User: The target is an OB-fold nucleic acid binding domain-containing protein from a Deltaproteobacteria bacterium, and the binder is an antibody Fv.

Target: MARFRLKGKVVRFDKKSDKKLAMVVMKDSENQRHIPVWTPMFSDKVSLFEFLEAWENNTQVQVEGWLNIQPDGRIMLRAYRVDIESHFPHFVD

Starting design: VH: EVQLLESGGGLVQPGGSLRLSCAASGFKYPDPRMSWVRQAPGKGLEWVSAISGDGDSTYYADSVKGRFTISRDNSKNTLYLQMNSLRAEDTAVYYCAKLSLYGPQSGFWGQGTLVTVSS VL: DIQMTQSPSSLSASVGDRVTITCRASQSIDELLNWYQQKPGKAPKLLIYAASNLRSGVPSRFSGSGSGTDFTLTISSLQPEDFATYYCQQSFDDPRTFGQGTKVEIK

What is the site like?

Reply: It centres on a helical stretch of the target with hydrophobic Phe49, Leu52 and Trp55 and polar Glu56 and Asn57, flanked by loops. Binder residues carry H: for the heavy chain or L: for the light chain, target residues have no prefix, and numbering is sequential along each chain. All structures and outcomes here are computed predictions, not measurements.

User: What happens with H:Gly53 to Thr and H:Leu101 to Val?

Reply: This variant scores below the starting design. H:Leu101 rests against Leu52 and H:Gly53 grazes Asn58, but the variant has no reliable placement. Valine may be too short to reach Leu52, or threonine may crowd the space glycine leaves.

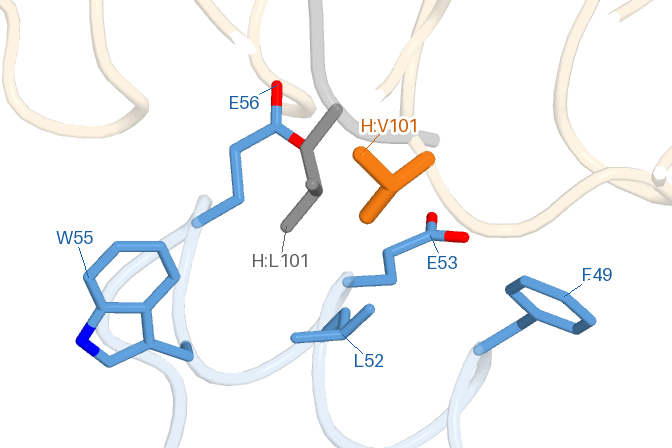
H:Leu101 to Val near Leu52 and Glu56, with the old side chain gray, the new one orange and target residues blue. The close-ups each come from a single predicted structure, whose polar contacts are dashed; the text counts only contacts that most of the models share.

User: And H:Pro30 to Arg with H:Tyr102 to Asn?

Reply: Predicted affinity is lower, so the starting design remains the current lead. There, H:Tyr102 packs against Phe49, while H:Pro30 only brushes Asn57 and Asn58. The new pose is uncertain, but a small, polar asparagine would probably cover Phe49 poorly.

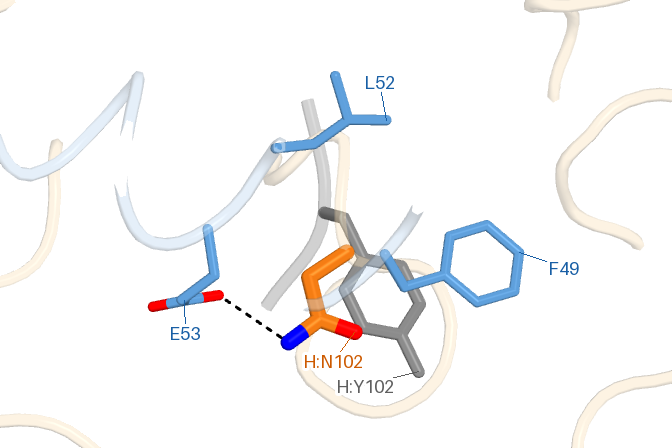
H:Tyr102 to Asn beside target Phe49, Leu52 and Glu53.

User: What about H:Tyr102 to Leu and L:Phe92 to Trp?

Reply: The modelled interaction gets stronger, and both mutations enter the current lead. H:Leu102 keeps the Phe49 contact, adding Leu52 and a backbone hydrogen bond to Glu56. L:Trp92 retains Lys15 and Met41, and its larger ring also reaches Phe42 and Leu48. Elsewhere, H:Asp54 and H:Asp56 form salt bridges with Lys27, and H:Lys98 replaces L:Arg96 as the charge partner of Glu56. Wider hydrophobic coverage plausibly helps, though neither mutation can be credited alone.

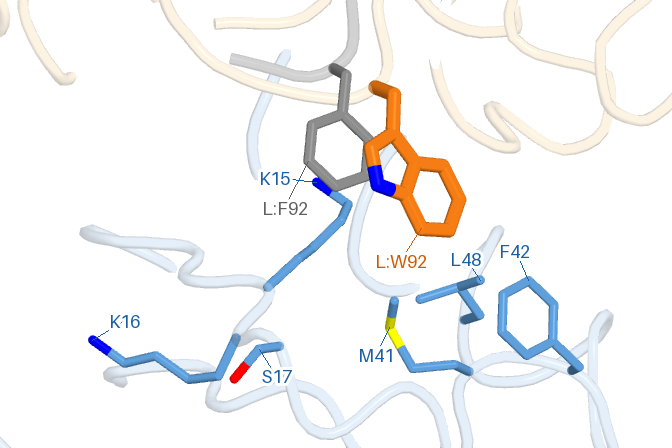
L:Phe92 to Trp among target Lys15, Met41, Phe42 and Leu48.

User: How does H:Tyr29 to Trp with H:Tyr59 to His do?

Reply: It scores far below the current lead, with no trustworthy pose. H:Tyr29 lies against Asn57 and Thr59, and H:Tyr59 skims Val11, Trp55 and nearby residues. Tryptophan may be too bulky for that polar edge, though the histidine could also be responsible.

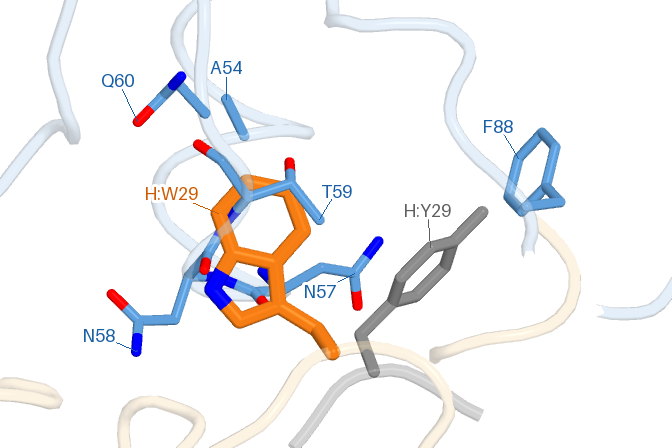
H:Tyr29 to Trp, overlaid on the lead's pose, near target Asn57 and Thr59.

User: Suppose we take H:Leu102 to Tyr and L:Trp92 to Tyr.

Reply: Predicted affinity is much lower, and the binding geometry is unresolved. The variant replaces both the leucine on Phe49 and Leu52 and the tryptophan spanning Met41, Phe42 and Leu48. Tyrosine's hydroxyl may suit these greasy surfaces less well.

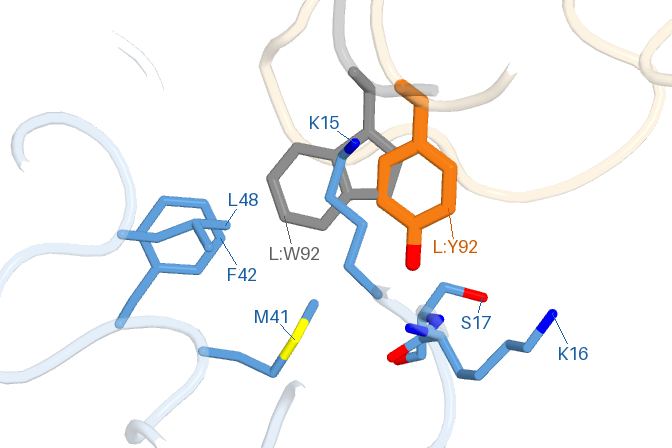
L:Trp92 to Tyr beside target Met41, Phe42 and Leu48.

User: What do H:Arg33 to Leu and H:Asp54 to Gln give?

Reply: A much weaker modelled interaction. In the current lead, H:Arg33 lies along Trp55 and Glu56, while H:Asp54 touches Val11 and pairs with Lys27. No dependable pose emerges, but leucine lacks arginine's reach and charge, and neutral glutamine cannot make a salt bridge.

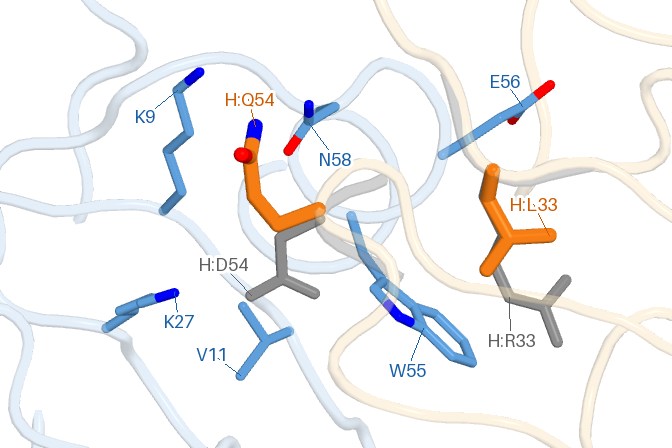
H:Arg33 to Leu and H:Asp54 to Gln, overlaid on the lead's pose, with target Lys27, Trp55 and Glu56.

User: And H:Asp54 to Pro with L:Asp94 to Trp?

Reply: This pair scores far below the current lead and cannot be placed with confidence. Proline removes the charge facing Lys27 and may distort CDR-H2. L:Asp94 makes only glancing contact with Trp55, and a large ring may not fit there.

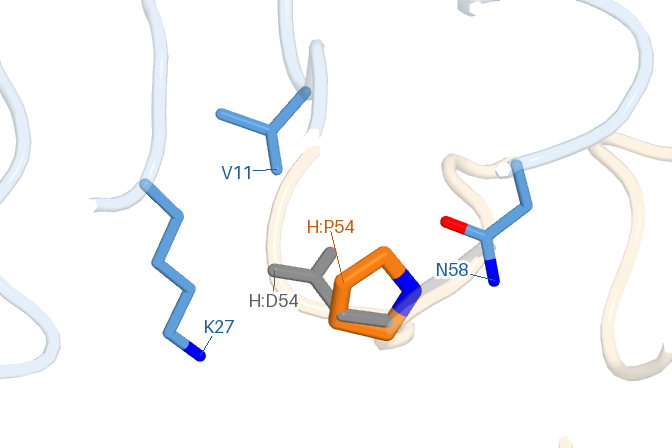
H:Asp54 to Pro, overlaid on the lead's pose, near target Val11 and Lys27.

User: How about H:Asp54 to Gln with H:Ser106 to Tyr?

Reply: Predicted affinity is far lower, with no clear pose. The original residues supply the Lys27 salt bridge and a hydrogen bond from H:Ser106 to Glu56. All three variants replacing H:Asp54 fall sharply, suggesting that its charge matters in this pose, although each carries a second mutation.

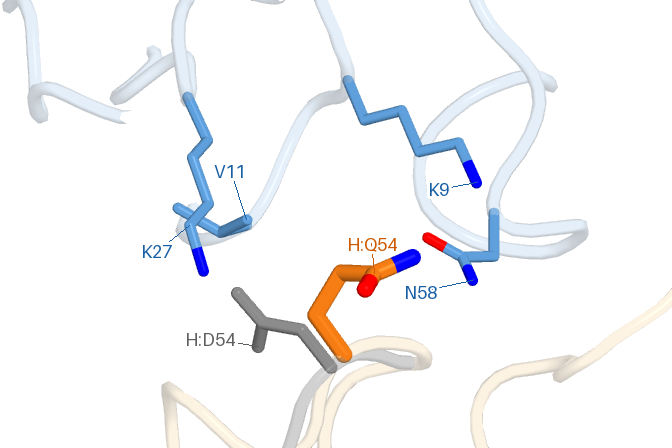
H:Asp54 to Gln, overlaid on the lead's pose, near target Lys9, Val11 and Lys27.

User: What does H:Pro104 to Phe do by itself?

Reply: The modelled interaction gets much weaker. H:Pro104 has no consistent target contact and the variant has no settled pose, so contacts do not explain this. Proline may be holding CDR-H3 in a shape this design needs.

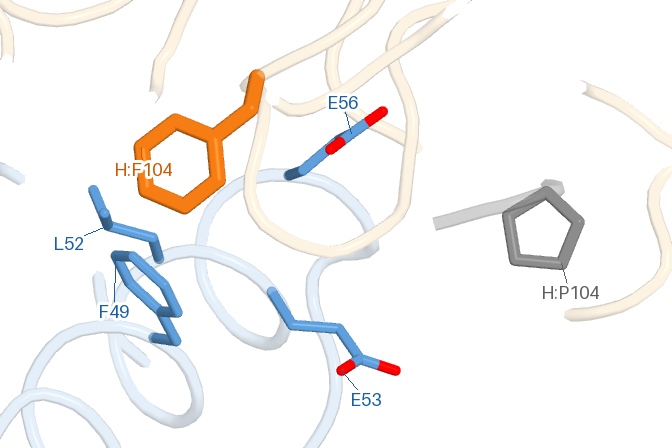
H:Pro104 to Phe, overlaid on the lead's pose, near target Phe49 and Glu53.

User: And H:Leu101 to Lys with L:Asp93 to Tyr?

Reply: That variant scores far below the current lead. H:Leu101 sits against Leu52 and Glu56, whereas L:Asp93 hardly meets Lys15. The new arrangement is uncertain, but burying a charge beside Leu52 could be costly, even with a glutamate nearby.

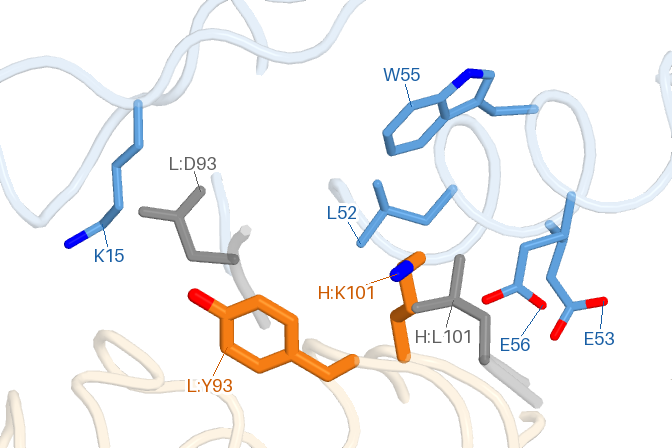
H:Leu101 to Lys and L:Asp93 to Tyr with target Lys15, Leu52 and Glu56.

User: What comes of H:Ser106 to Arg and L:Asp30 to Trp?

Reply: Predicted affinity is higher, making this the current lead. L:Trp30 trades the aspartate's salt bridge with Lys45 for packing on Ser17, Met41 and Phe49, plus a hydrogen bond to the Ser17 backbone. H:Arg106 loses the serine's bond to Glu56 and finds no stable partner. The pose shifts, breaking both Lys27 salt bridges and adding a backbone hydrogen bond from L:Ser28 to Ser17. An indole seems suited to this mixed polar and hydrophobic patch, but the two mutations' effects are not separated.

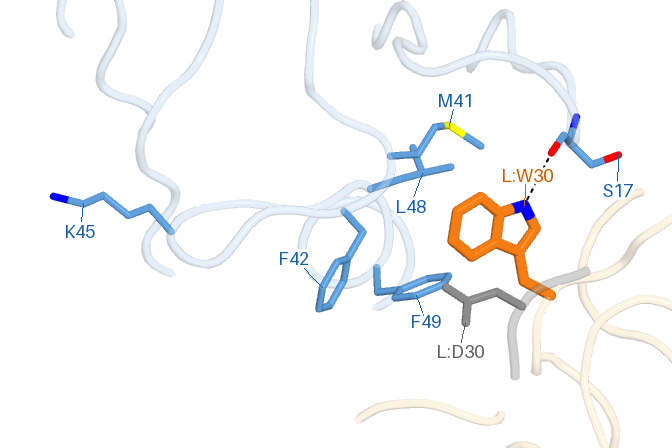
L:Asp30 to Trp among target Ser17, Met41, Lys45 and Phe49.

User: What does H:Pro104 to Phe do on this background?

Reply: It scores above the current lead and is carried forward. Where proline only brushes Glu53 and Asn57, phenylalanine packs against both, reaches Thr59, Ile84 and Ser86, and makes a backbone hydrogen bond to Glu53. H:Leu101 also takes over Leu52 from H:Leu102. The same mutation was strongly disfavored earlier, so the shifted pose probably gives the ring a surface to rest on.

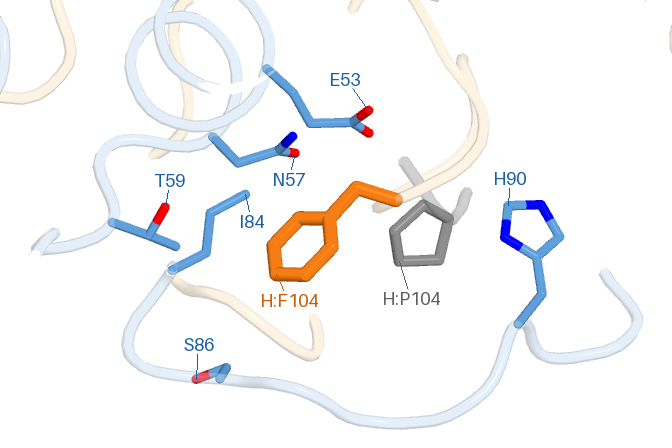
H:Pro104 to Phe with target Glu53, Asn57, Ile84 and Ser86.

User: How do H:Lys28 to Arg and H:Pro32 to Gln fare?

Reply: The modelled interaction becomes far weaker, and no reliable pose remains. H:Lys28 has no lasting contact and H:Pro32 just skims Glu56, Asn57 and Asn58, so contacts explain little. Losing proline might loosen CDR-H1.

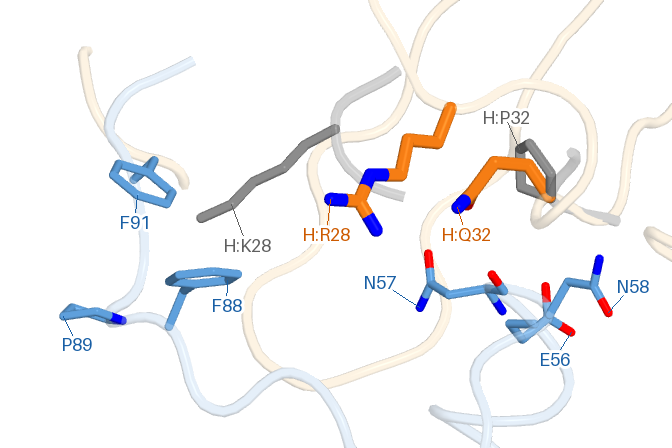
H:Lys28 to Arg and H:Pro32 to Gln, overlaid on the lead's pose, near target Asn57 and Phe88.

User: What about H:Phe104 to Pro with L:Trp92 to Tyr?

Reply: Predicted affinity is much lower, with the placement in doubt. Proline removes the ring lying between Glu53 and Ile84 and has no backbone NH to donate. Tyrosine offers less surface than the tryptophan covering Lys15 through Ser17, Met41 and Leu48. Either loss could matter.

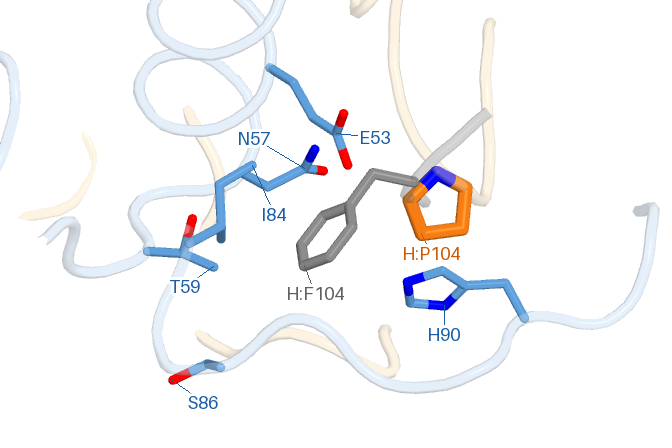
H:Phe104 to Pro near target Glu53, Thr59 and Ile84.

User: And H:Arg33 to Phe with L:Arg96 to Lys?

Reply: This scores far below the current lead. Yet H:Phe33 keeps the packing on Trp55 and Glu56 and the backbone bond to Glu56, and L:Lys96 keeps the Glu56 salt bridge. Those contacts do not account for the drop. Less positive charge near Glu56 may contribute, as may losses elsewhere: H:Phe104 leaves Ile84, and L:Gln27 and L:Ser28 lose their hydrogen bonds to Ser17.

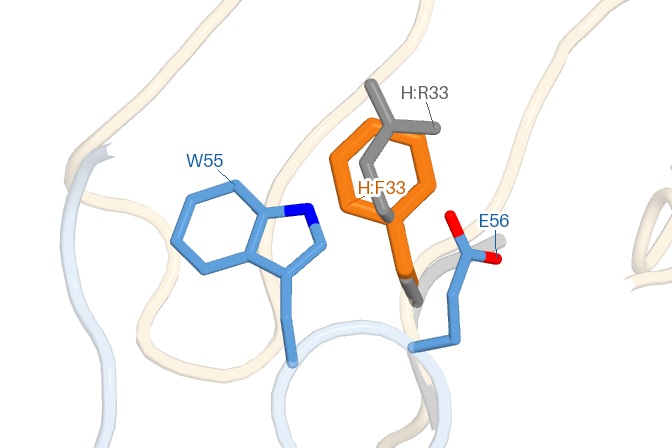
H:Arg33 to Phe beside target Trp55 and Glu56.

User: What happens with L:Trp30 to Asp and L:Trp92 to Tyr?

Reply: The modelled interaction weakens greatly, leaving no convincing pose. Both tryptophans touch Ser17 and Met41, with L:Trp30 extending to Phe49 and L:Trp92 to Leu48. Smaller, more polar replacements probably leave that shared patch poorly covered.

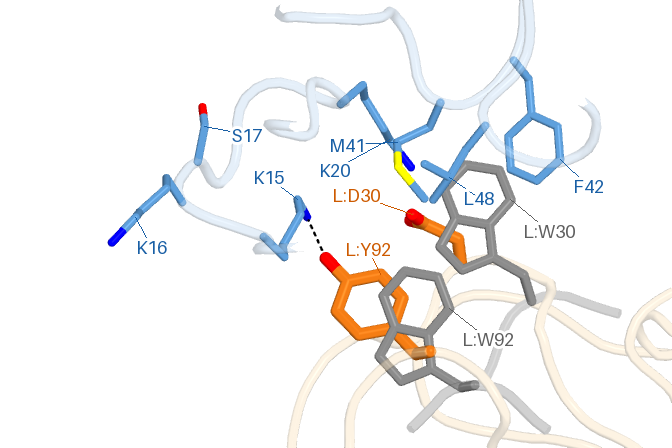
L:Trp30 to Asp and L:Trp92 to Tyr around target Lys15, Ser17 and Met41.

User: And L:Trp30 to Phe with L:Arg96 to Phe?

Reply: Predicted affinity is far lower. L:Phe30 packs against Met41, Leu48 and Phe49 but loses the hydrogen bond to the Ser17 backbone, having no ring NH. L:Phe96 touches Trp55 instead of pairing with Glu56. This suggests that hydrophobic contact does not make up for the polar bonds, though their separate costs are unknown.

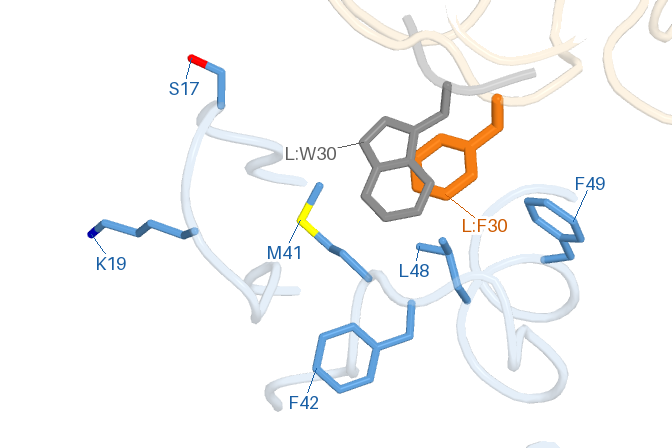
L:Trp30 to Phe among target Ser17, Met41, Leu48 and Phe49.

User: How about H:Phe104 to Leu and H:Gln105 to Tyr?

Reply: The variant scores above the current lead and replaces it. H:Leu104 touches less than phenylalanine but keeps Glu53, including the backbone bond, and Ile84. H:Tyr105 exchanges glutamine's hydrogen bond to Asn57 for packing on Asn57, Phe88, Phe91 and Val92. H:Val2 and H:Phe27 also meet Phe91, and H:Pro30 meets Phe88. Covering this aromatic patch plausibly outweighs the lost contacts, though the gain belongs to the pair.

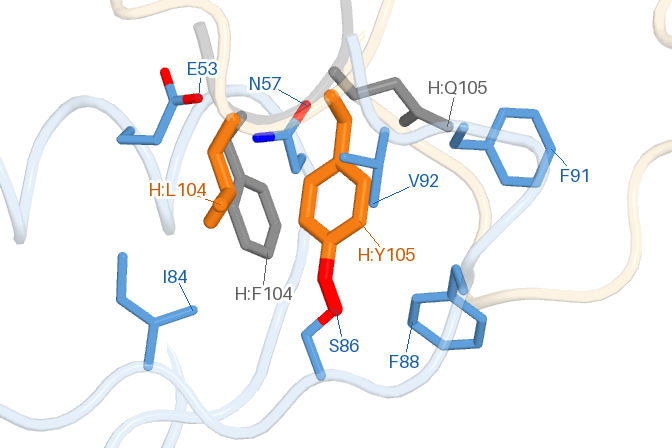
H:Phe104 to Leu and H:Gln105 to Tyr with target Glu53, Ile84, Phe88 and Phe91.

User: Which design is best overall?

Reply: That last variant, which scores far above the start and has a confidently predicted interface. It carries H:Leu102, H:Leu104, H:Tyr105, H:Arg106, L:Trp30 and L:Trp92.

Final design: VH: EVQLLESGGGLVQPGGSLRLSCAASGFKYPDPRMSWVRQAPGKGLEWVSAISGDGDSTYYADSVKGRFTISRDNSKNTLYLQMNSLRAEDTAVYYCAKLSLLGLYRGFWGQGTLVTVSS VL: DIQMTQSPSSLSASVGDRVTITCRASQSIWELLNWYQQKPGKAPKLLIYAASNLRSGVPSRFSGSGSGTDFTLTISSLQPEDFATYYCQQSWDDPRTFGQGTKVEIK

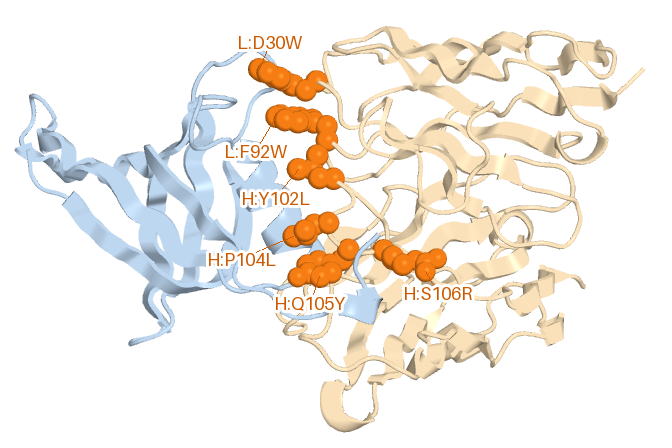
The whole final complex, with the target pale blue, the binder pale orange and side chains that differ from the start as orange spheres.

User: So what does this target want from a binder?

Reply: The predictions favor hydrophobic coverage edged with polar bonds. In CDR-H3, leucines at H:101, H:102 and H:104 cover Phe49, Leu52, Glu53 and Ile84. The aromatic H:Tyr105 engages Phe88 and Phe91, and in the final model H:Arg106 lies along Phe91 through Asp93. On the light chain, tryptophans are favored at L:30 and L:92, covering the Met41 patch while hydrogen bonding to Ser17 and Lys15. Around Glu56, the predictions favor keeping H:Arg33 for packing and L:Arg96 for a salt bridge.

They disfavor variants that shrink those tryptophans, replace those two arginines, shorten or charge H:Leu101, or alter H:Tyr29 or H:Pro32, although this evidence comes from paired mutations. Some preferences appear to depend on the pose: the Lys27 salt bridges disappear in a higher-scoring design, and phenylalanine at H:104 raises predicted affinity only after the binder has shifted.